# Reading the interface of a minibinder on a transposase domain protein

The target was an IS204/IS1001/IS1096/IS1165 transposase zinc-finger domain-containing protein from Candidatus Competibacteraceae, possibly just one domain of it. The starting design was a helical minibinder of 64 residues. All structures here were modeled, so every effect on binding is a prediction rather than a measurement.

Target sequence: MTENEVFEMILGIKEIQVDRVDWQDQSLHIHCSSIFEETLCPHCLKKRQVVNQTYERSFRDLPIAGKEVYVHLNQRQFYCPDCDRYFNESFSFVDPKRTMTRRYERYVYECCKASTIQKISAQEVNAH

Starting binder: EDFLEFLAYGLRRFRRRAEKRGRDGNESDAFYAVAQFLLELYANGMSIREIEREFERYLREFLQ

Structure prediction before any mutation:
């Protein structure tokens, strides 16, 4: 099993493959690409494969071995001839327009919730 | 490297045990947790043999 395959398993994102893993001092960069040439139009639900343009995207994911993790891939914009509209492909691991994966957003939320609880508990102890 | 092969083996082994128990769509979070556990031990200088022993204990506790 290659390094790319290991990180494919850790990411667990069915619609992407890992092309390269770049280890830096404080960060880990996982470069990915889509494995499907087609996507469904969100209006008519027909398969479309005509790519109009691509956007470079980076998504923050859960840290690994003390390193910040960034997932990099190009998001494709497709054209739907039946609807005469452009639409961006969606990804299972991130909500639209977000720069953090859903699991990283949950991690941050849980860390913030735990920190708030610790502050409240410390204030109650000190008040005595 | 030898550790990457061990990590790959450990992740496949965890997946097989989890599937036997009917685990659902949180598998990527579980794979992350297993990978983080193994990587932390390796980064702290533990040998692959020692990590394997700790991993067996981890699997019994985590999959309880």
């Amino acid at each position: 099993m290659t390094e790319n395959e290991v990180f494919e398993m850790i990411l667990g994102i069915k619609e992407i493959q890992v092309d390269r893993v770049d280890w830096q001092d404080q960060s880990l960069h996982i470069h990915c690409s889509s494995i499907f040439e087609e996507t469904l139009c969100p209006h008519c639900l027909k398969k479309r494969q005509v790519v109009n343009q691509t956007y470079e995207r980076s998504f923050r994911d859960l840290p690994i071995a003390g390193k910040e993790v960034y997932v990099h891939l190009n998001q494709r914009q497709f054209y739907c001839p039946d609807c005469d509209r452009y639409f961006n492909e969606s990804f299972s691991f991130v909500d639209p327009k977000r720069t953090m994966t859903r699991r990283y957003e949950r991690y941050v939320y849980e860390c913030c919730k735990a920190s708030t609880i610790q502050k409240i508990s410390a204030q109650e102890v000190n008040a005595h | 490297e030898d550790f990457l092969e061990f990590l790959a083996y450990g992740l496949r082994r965890f997946r097989r045990r989890a599937e036997k128990r009917g685990r659902d769509g949180n598998e990527s979070d579980a794979f992350y947790a297993v990978a983080q556990f193994l990587l932390e031990l390796y980064a702290n200088g533990m040998s692959i043999r020692e990590i394997e022993r700790e991993f067996e204990r981890y699997l019994r506790e985590f999959l309880q």

The binder's first helix lay along the target's N-terminal stretch, from Met1 to Ile10. Its second helix also met that stretch and reached the target's Leu62–Ala65 loop, Arg103 and Arg106. This design was the first running best, and each trial edited the running best of the moment.

## Trial 1: R12Y, R15L, A35W

Binder Arg12 rested on target Met1, Arg15 grazed Met9, and Ala35 sat against Ile10. The variant's predicted interaction lost strength against the running best, and it was dropped. No reliable pose emerged. Tryptophan may have crowded a space suited to alanine, but the three edits could not be separated.

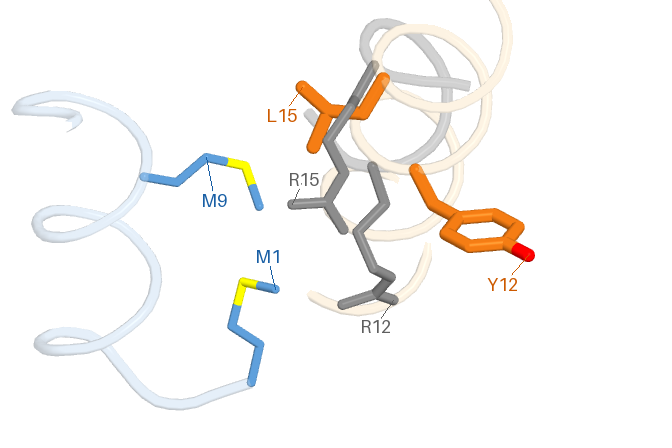
R12Y and R15L laid onto the earlier pose by target Met1 and Met9, with old side chains gray, new ones orange and target residues blue. Only one of the repeated predictions is pictured each time, with dashes for its possible hydrogen bonds; the text follows the consensus of the predictions, so the two can differ.

## Trial 2: L7K

Binder Leu7 lay against target Val6. The takeaway for L7K was that predicted binding deteriorated, so leucine stayed. The variant's placement was uncertain; a charged lysine was probably a poor partner for the nonpolar valine.

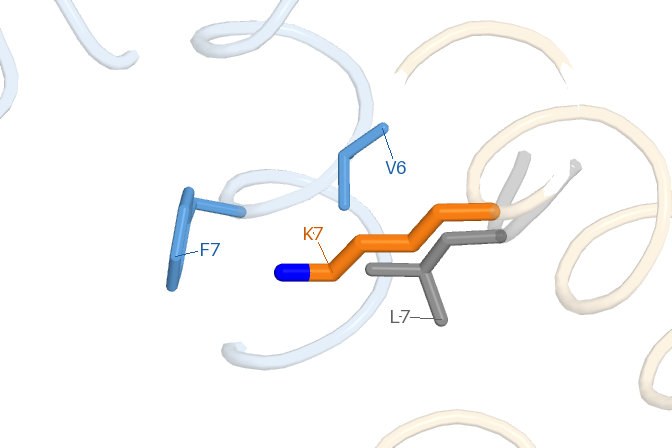
L7K laid onto the earlier pose near target Val6 and Phe7.

## Trial 3: R12F, S28E, A35M

Binder Arg12 touched target Met1 and Ala35 touched Ile10, while Ser28 met Gly12 and hydrogen-bonded through its backbone to Arg103. The binder bearing these edits was predicted to stick worse than the running best and was discarded. It found no dependable pose. Larger side chains at 28 or 35 may not have fitted.

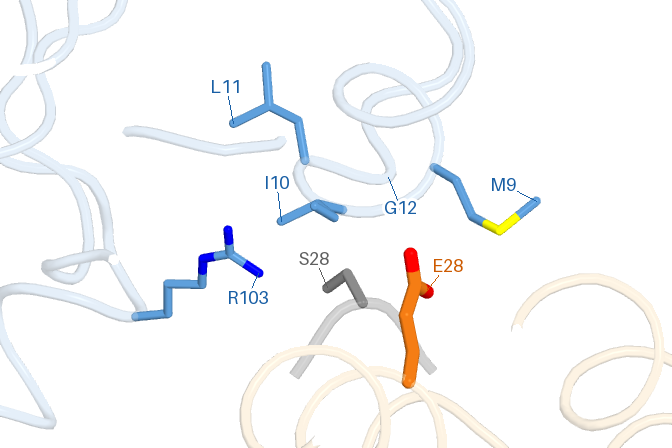
S28E laid onto the earlier pose near target Gly12 and Arg103.

## Trial 4: A8S, Q36M

Binder Ala8 contacted target Met1; Gln36 leaned on Ile64 and hydrogen-bonded to the Ala65 backbone. For this variant, modeled binding probably deteriorated, and neither edit was kept. Its pose was unresolved, but methionine lacks glutamine's polar amide, so a lost hydrogen bond was one possible cause.

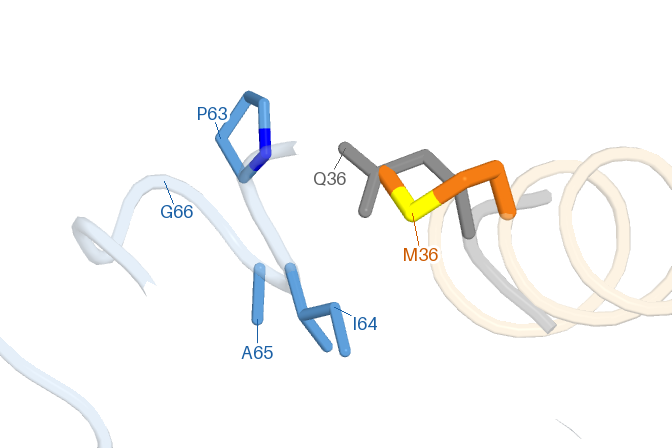
Q36M beside target Ile64 and Ala65.

## Trial 5: L4I

Binder Leu4 rested against target Glu3. The variant was computed to bind more strongly than the running best and replaced it. Ile4 touched the same residue, so the contacts did not explain the gain.

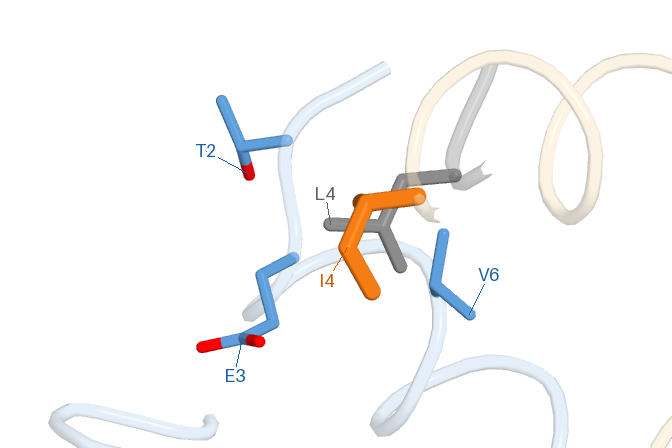
L4I beside target Thr2, Glu3 and Val6.

## Trial 6: F31M, L39K

Binder Phe31 lay on target Met9, and Leu39 on Ile64. Against the target, this variant was predicted to perform far worse than the running best, and it was rejected. It could not be placed reliably. A charge beside Ile64 may have been costly, although F31M could also have contributed.

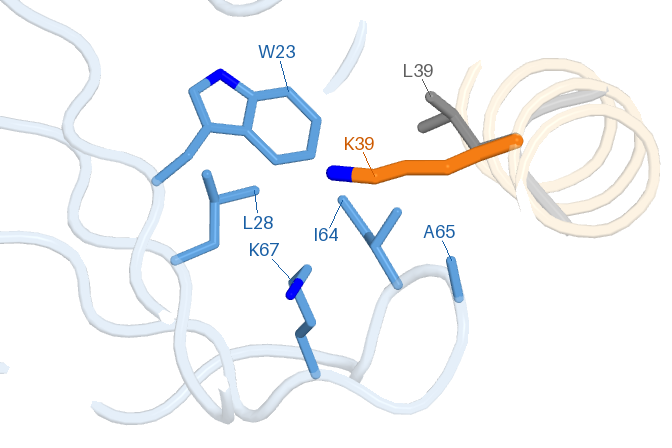
L39K laid onto the earlier pose near target Trp23, Ile64 and Lys67.

## Trial 7: R12N, Y32I

Binder Arg12 contacted target Met1. Tyr32 nestled among Ile10, Leu62, Pro63 and Ile64, hydrogen-bonding to the Pro63 backbone. The modeled interaction lost a great deal of strength against the running best, and the pair was dropped. No trustworthy pose was found. Isoleucine offers neither a ring nor a side-chain hydrogen-bond donor, which may have mattered here.

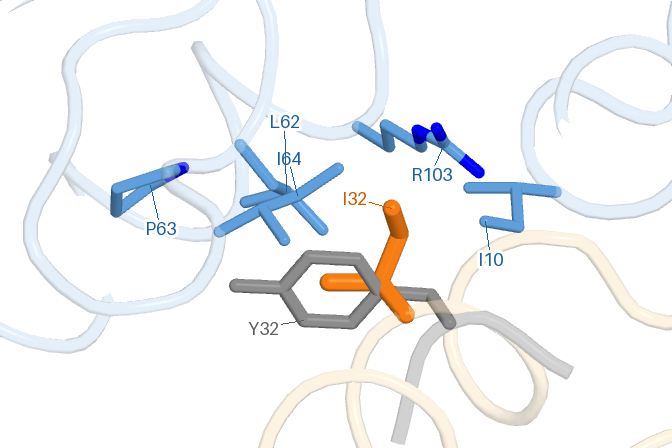
Y32I among target Ile10, Leu62, Pro63 and Ile64.

## Trial 8: F31N

Binder Phe31 made nonpolar contact with target Met9. For F31N, the takeaway was improved predicted binding, and the edit was carried forward. Asn31 still touched Met9 and added a hydrogen bond to its backbone. Carbonyls near the end of a helix often lack partners, so the amide probably supplied something the phenyl ring could not.

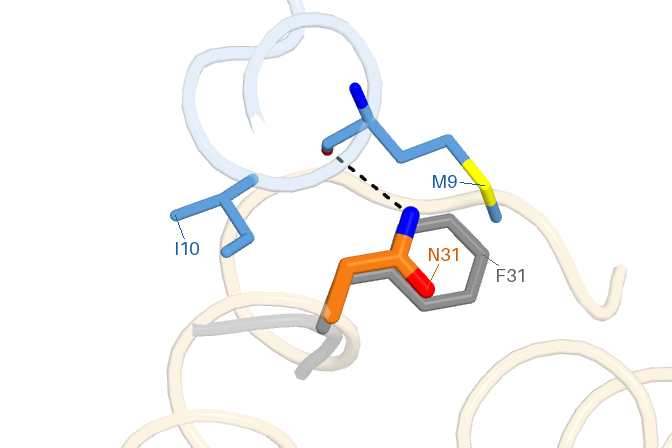
F31N beside target Met9 and Ile10.

## Trial 9: A8G, Y32H, L39F

Binder Ala8 touched target Met1, Tyr32 bridged Ile10 and the Leu62–Ile64 stretch, and Leu39 met Ile64. The binder bearing these edits was expected to stick better than the running best and took its place. Gly8 only brushed Met1 and Val6. His32 kept Ile10, Leu62 and the hydrogen bond to Pro63, while Phe39 spread across Trp23, Ile64 and Ala65. That wider hydrophobic contact may have helped, though no edit was tested alone.

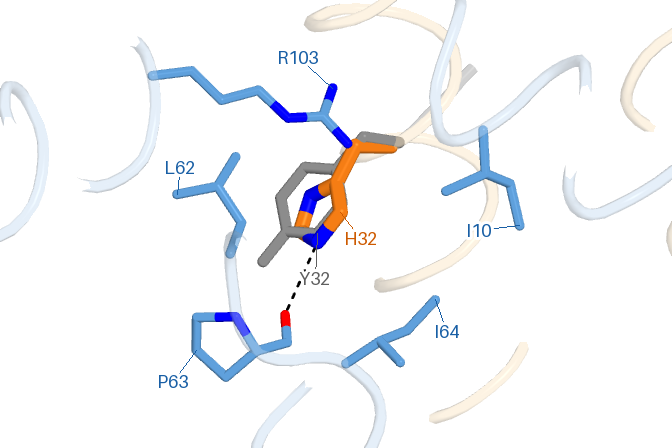
Y32H among target Ile10, Leu62 and Pro63.

## Trial 10: D2T, S28A

Binder Asp2, in a loop, had no lasting target contact; Ser28 met target Gly12 and hydrogen-bonded to Arg103. Modeled binding probably improved, and both edits were kept. Thr2 stayed off the interface, and Ala28 lost the Gly12 contact but retained the backbone bond. The contacts offered no explanation, although alanine generally favors a helix more than serine does.

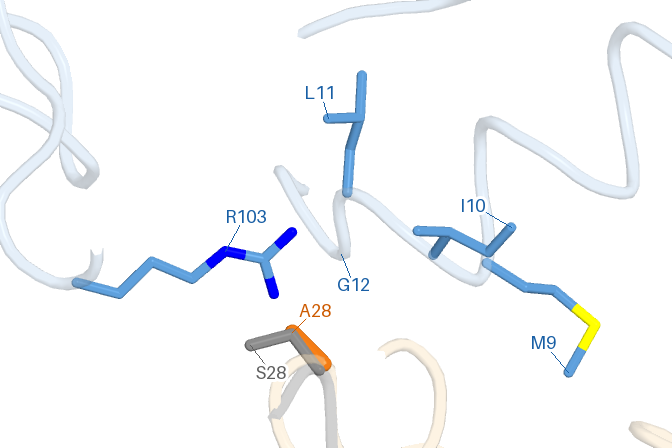
S28A near target Gly12 and Arg103.

## Trial 11: R12W, D29S, N31G

Binder Arg12 lay on target Met1, Asp29 formed a salt bridge with Arg103, and Asn31 hydrogen-bonded to Met9. The variant was computed to bind far less strongly than the running best and was discarded. Trp12 merely skimmed Met1 and Met9, Ser29 grazed Arg103, and Gly31 brushed Met9 and Ile10. Binder His32 also lost its hold on Ile10. Removing two polar anchors together probably loosened the interface.

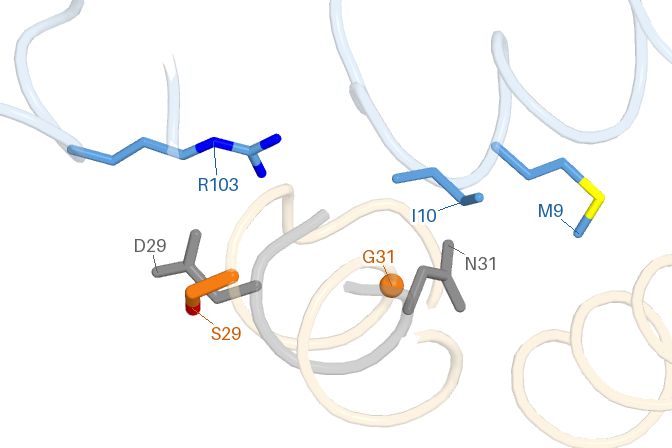
N31G and D29S near target Met9, Ile10 and Arg103.

## Trial 12: E40T

Binder Glu40 had no consistent target partner. The variant was predicted to perform on par with the running best, which stayed unchanged. Thr40 lightly touched target Ala65 while binder Phe39 lost its contact there, perhaps an even exchange.

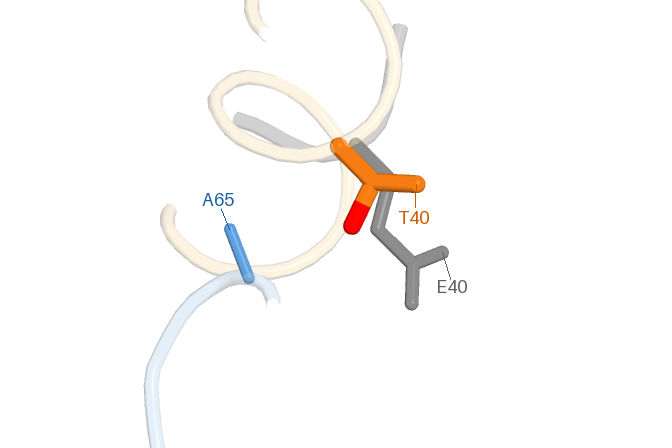
E40T beside target Ala65.

## Trial 13: R15Q, E40T, F62V

Binder Arg15, Glu40 and Phe62, the last in the third helix, all lacked persistent target contacts at this stage. The predicted interaction gained strength over the running best, and all three edits were adopted. Gln15 grazed target Met9, Thr40 grazed Ala65, and Val62 stayed clear. Such faint contacts explained little. Since E40T alone had been neutral, the gain probably involved at least one of the others.

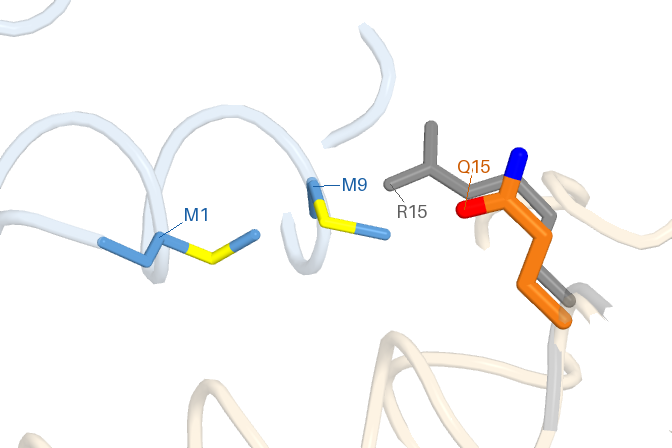
R15Q near target Met1 and Met9.

## Trial 14: I4D, H32L, Q36W

Binder Ile4 now touched target Glu3 and Trp23. His32 contacted Ile10, Leu62 and Ile64 and hydrogen-bonded to Pro63; Gln36 met Ile64 and hydrogen-bonded to Ala65. The takeaway was a sharp deterioration in predicted binding, and the edits were rejected. No convincing pose remained. Asp4 may have repelled Glu3, and the other edits may have broken both hydrogen bonds to the loop.

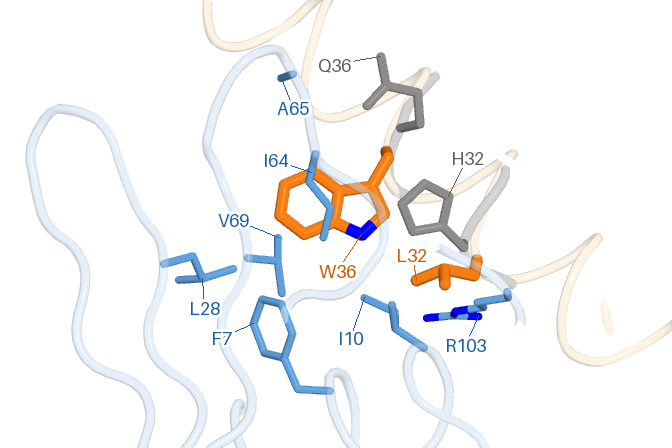
H32L and Q36W laid onto the earlier pose near target Ile10, Ile64 and Ala65.

## Trial 15: R12K

Binder Arg12 still rested on target Met1. The binder bearing R12K was expected to stick about as well as the running best, so arginine stayed. Lys12 kept the contact, probably because both residues have long, flexible stems that can lie against methionine.

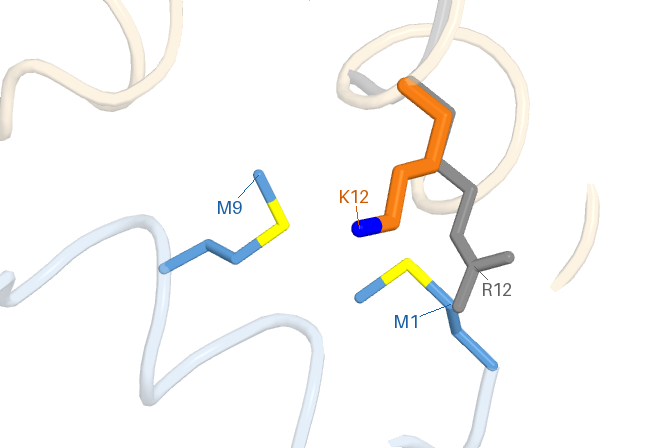
R12K near target Met1 and Met9.

## Trial 16: Q36D, F39M

Binder Gln36 touched target Ile64 and hydrogen-bonded to the Ala65 backbone, while Phe39 lay against Trp23 and Ile64. Modeled binding probably improved, and the variant became the running best. Asp36 gave up Ile64 but kept the hydrogen bond, and Met39 kept both partners. A carboxylate suits a backbone NH and methionine adapts to uneven surfaces, but the contacts did not show why the pair helped.

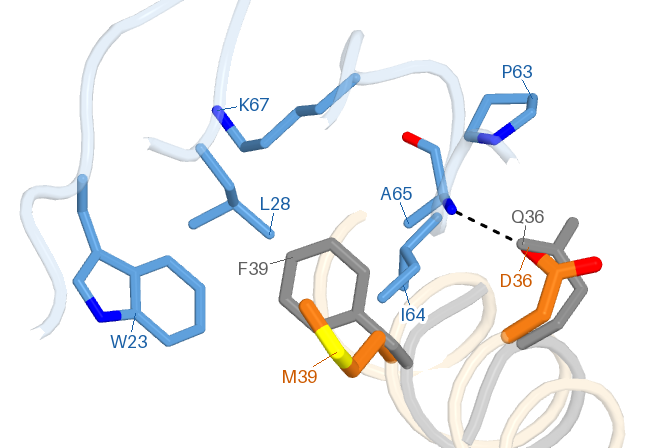
F39M and Q36D near target Trp23, Ile64 and Ala65.

## The resulting design and the target's preferences

The variant from trial 16 was the overall best, with a confidently modeled interface and far better predicted binding than the start. It carried D2T, L4I, A8G, R15Q, S28A, F31N, Y32H, Q36D, L39M, E40T and F62V.

Final binder: ETFIEFLGYGLRRFQRRAEKRGRDGNEADANHAVADFLMTLYANGMSIREIEREFERYLREVLQ

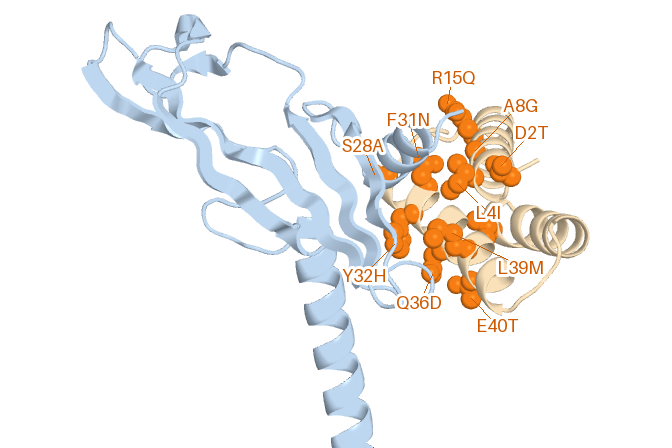
The final complex, with the target pale blue, the binder pale orange and side chains that differ from the start as orange spheres.

The predictions favored hydrophobic contacts combined with hydrogen bonds to the target's backbone. On the binder's first helix, that meant Ile4 by target Glu3 and Trp23, Leu7 on Val6, Leu11 on Met9, and arginine or lysine at 12 along Met1.

On the second helix, the favored polar anchors were binder Asp29 paired with target Arg103, and Asn31, His32 and Asp36 bonded to the backbones of Met9, Pro63 and Ala65, respectively. Alanine suited positions 28 and 35, and methionine or phenylalanine at 39 covered target Trp23 and Ile64.

The predictions argued most directly against lysine at binder position 7. From combined edits, and so less certainly, they also disfavored aspartate at 4, lysine at 39, bulk at 28 or 35, aromatics at 12, and side chains that give up the polar interactions at 29, 31, 32 and 36.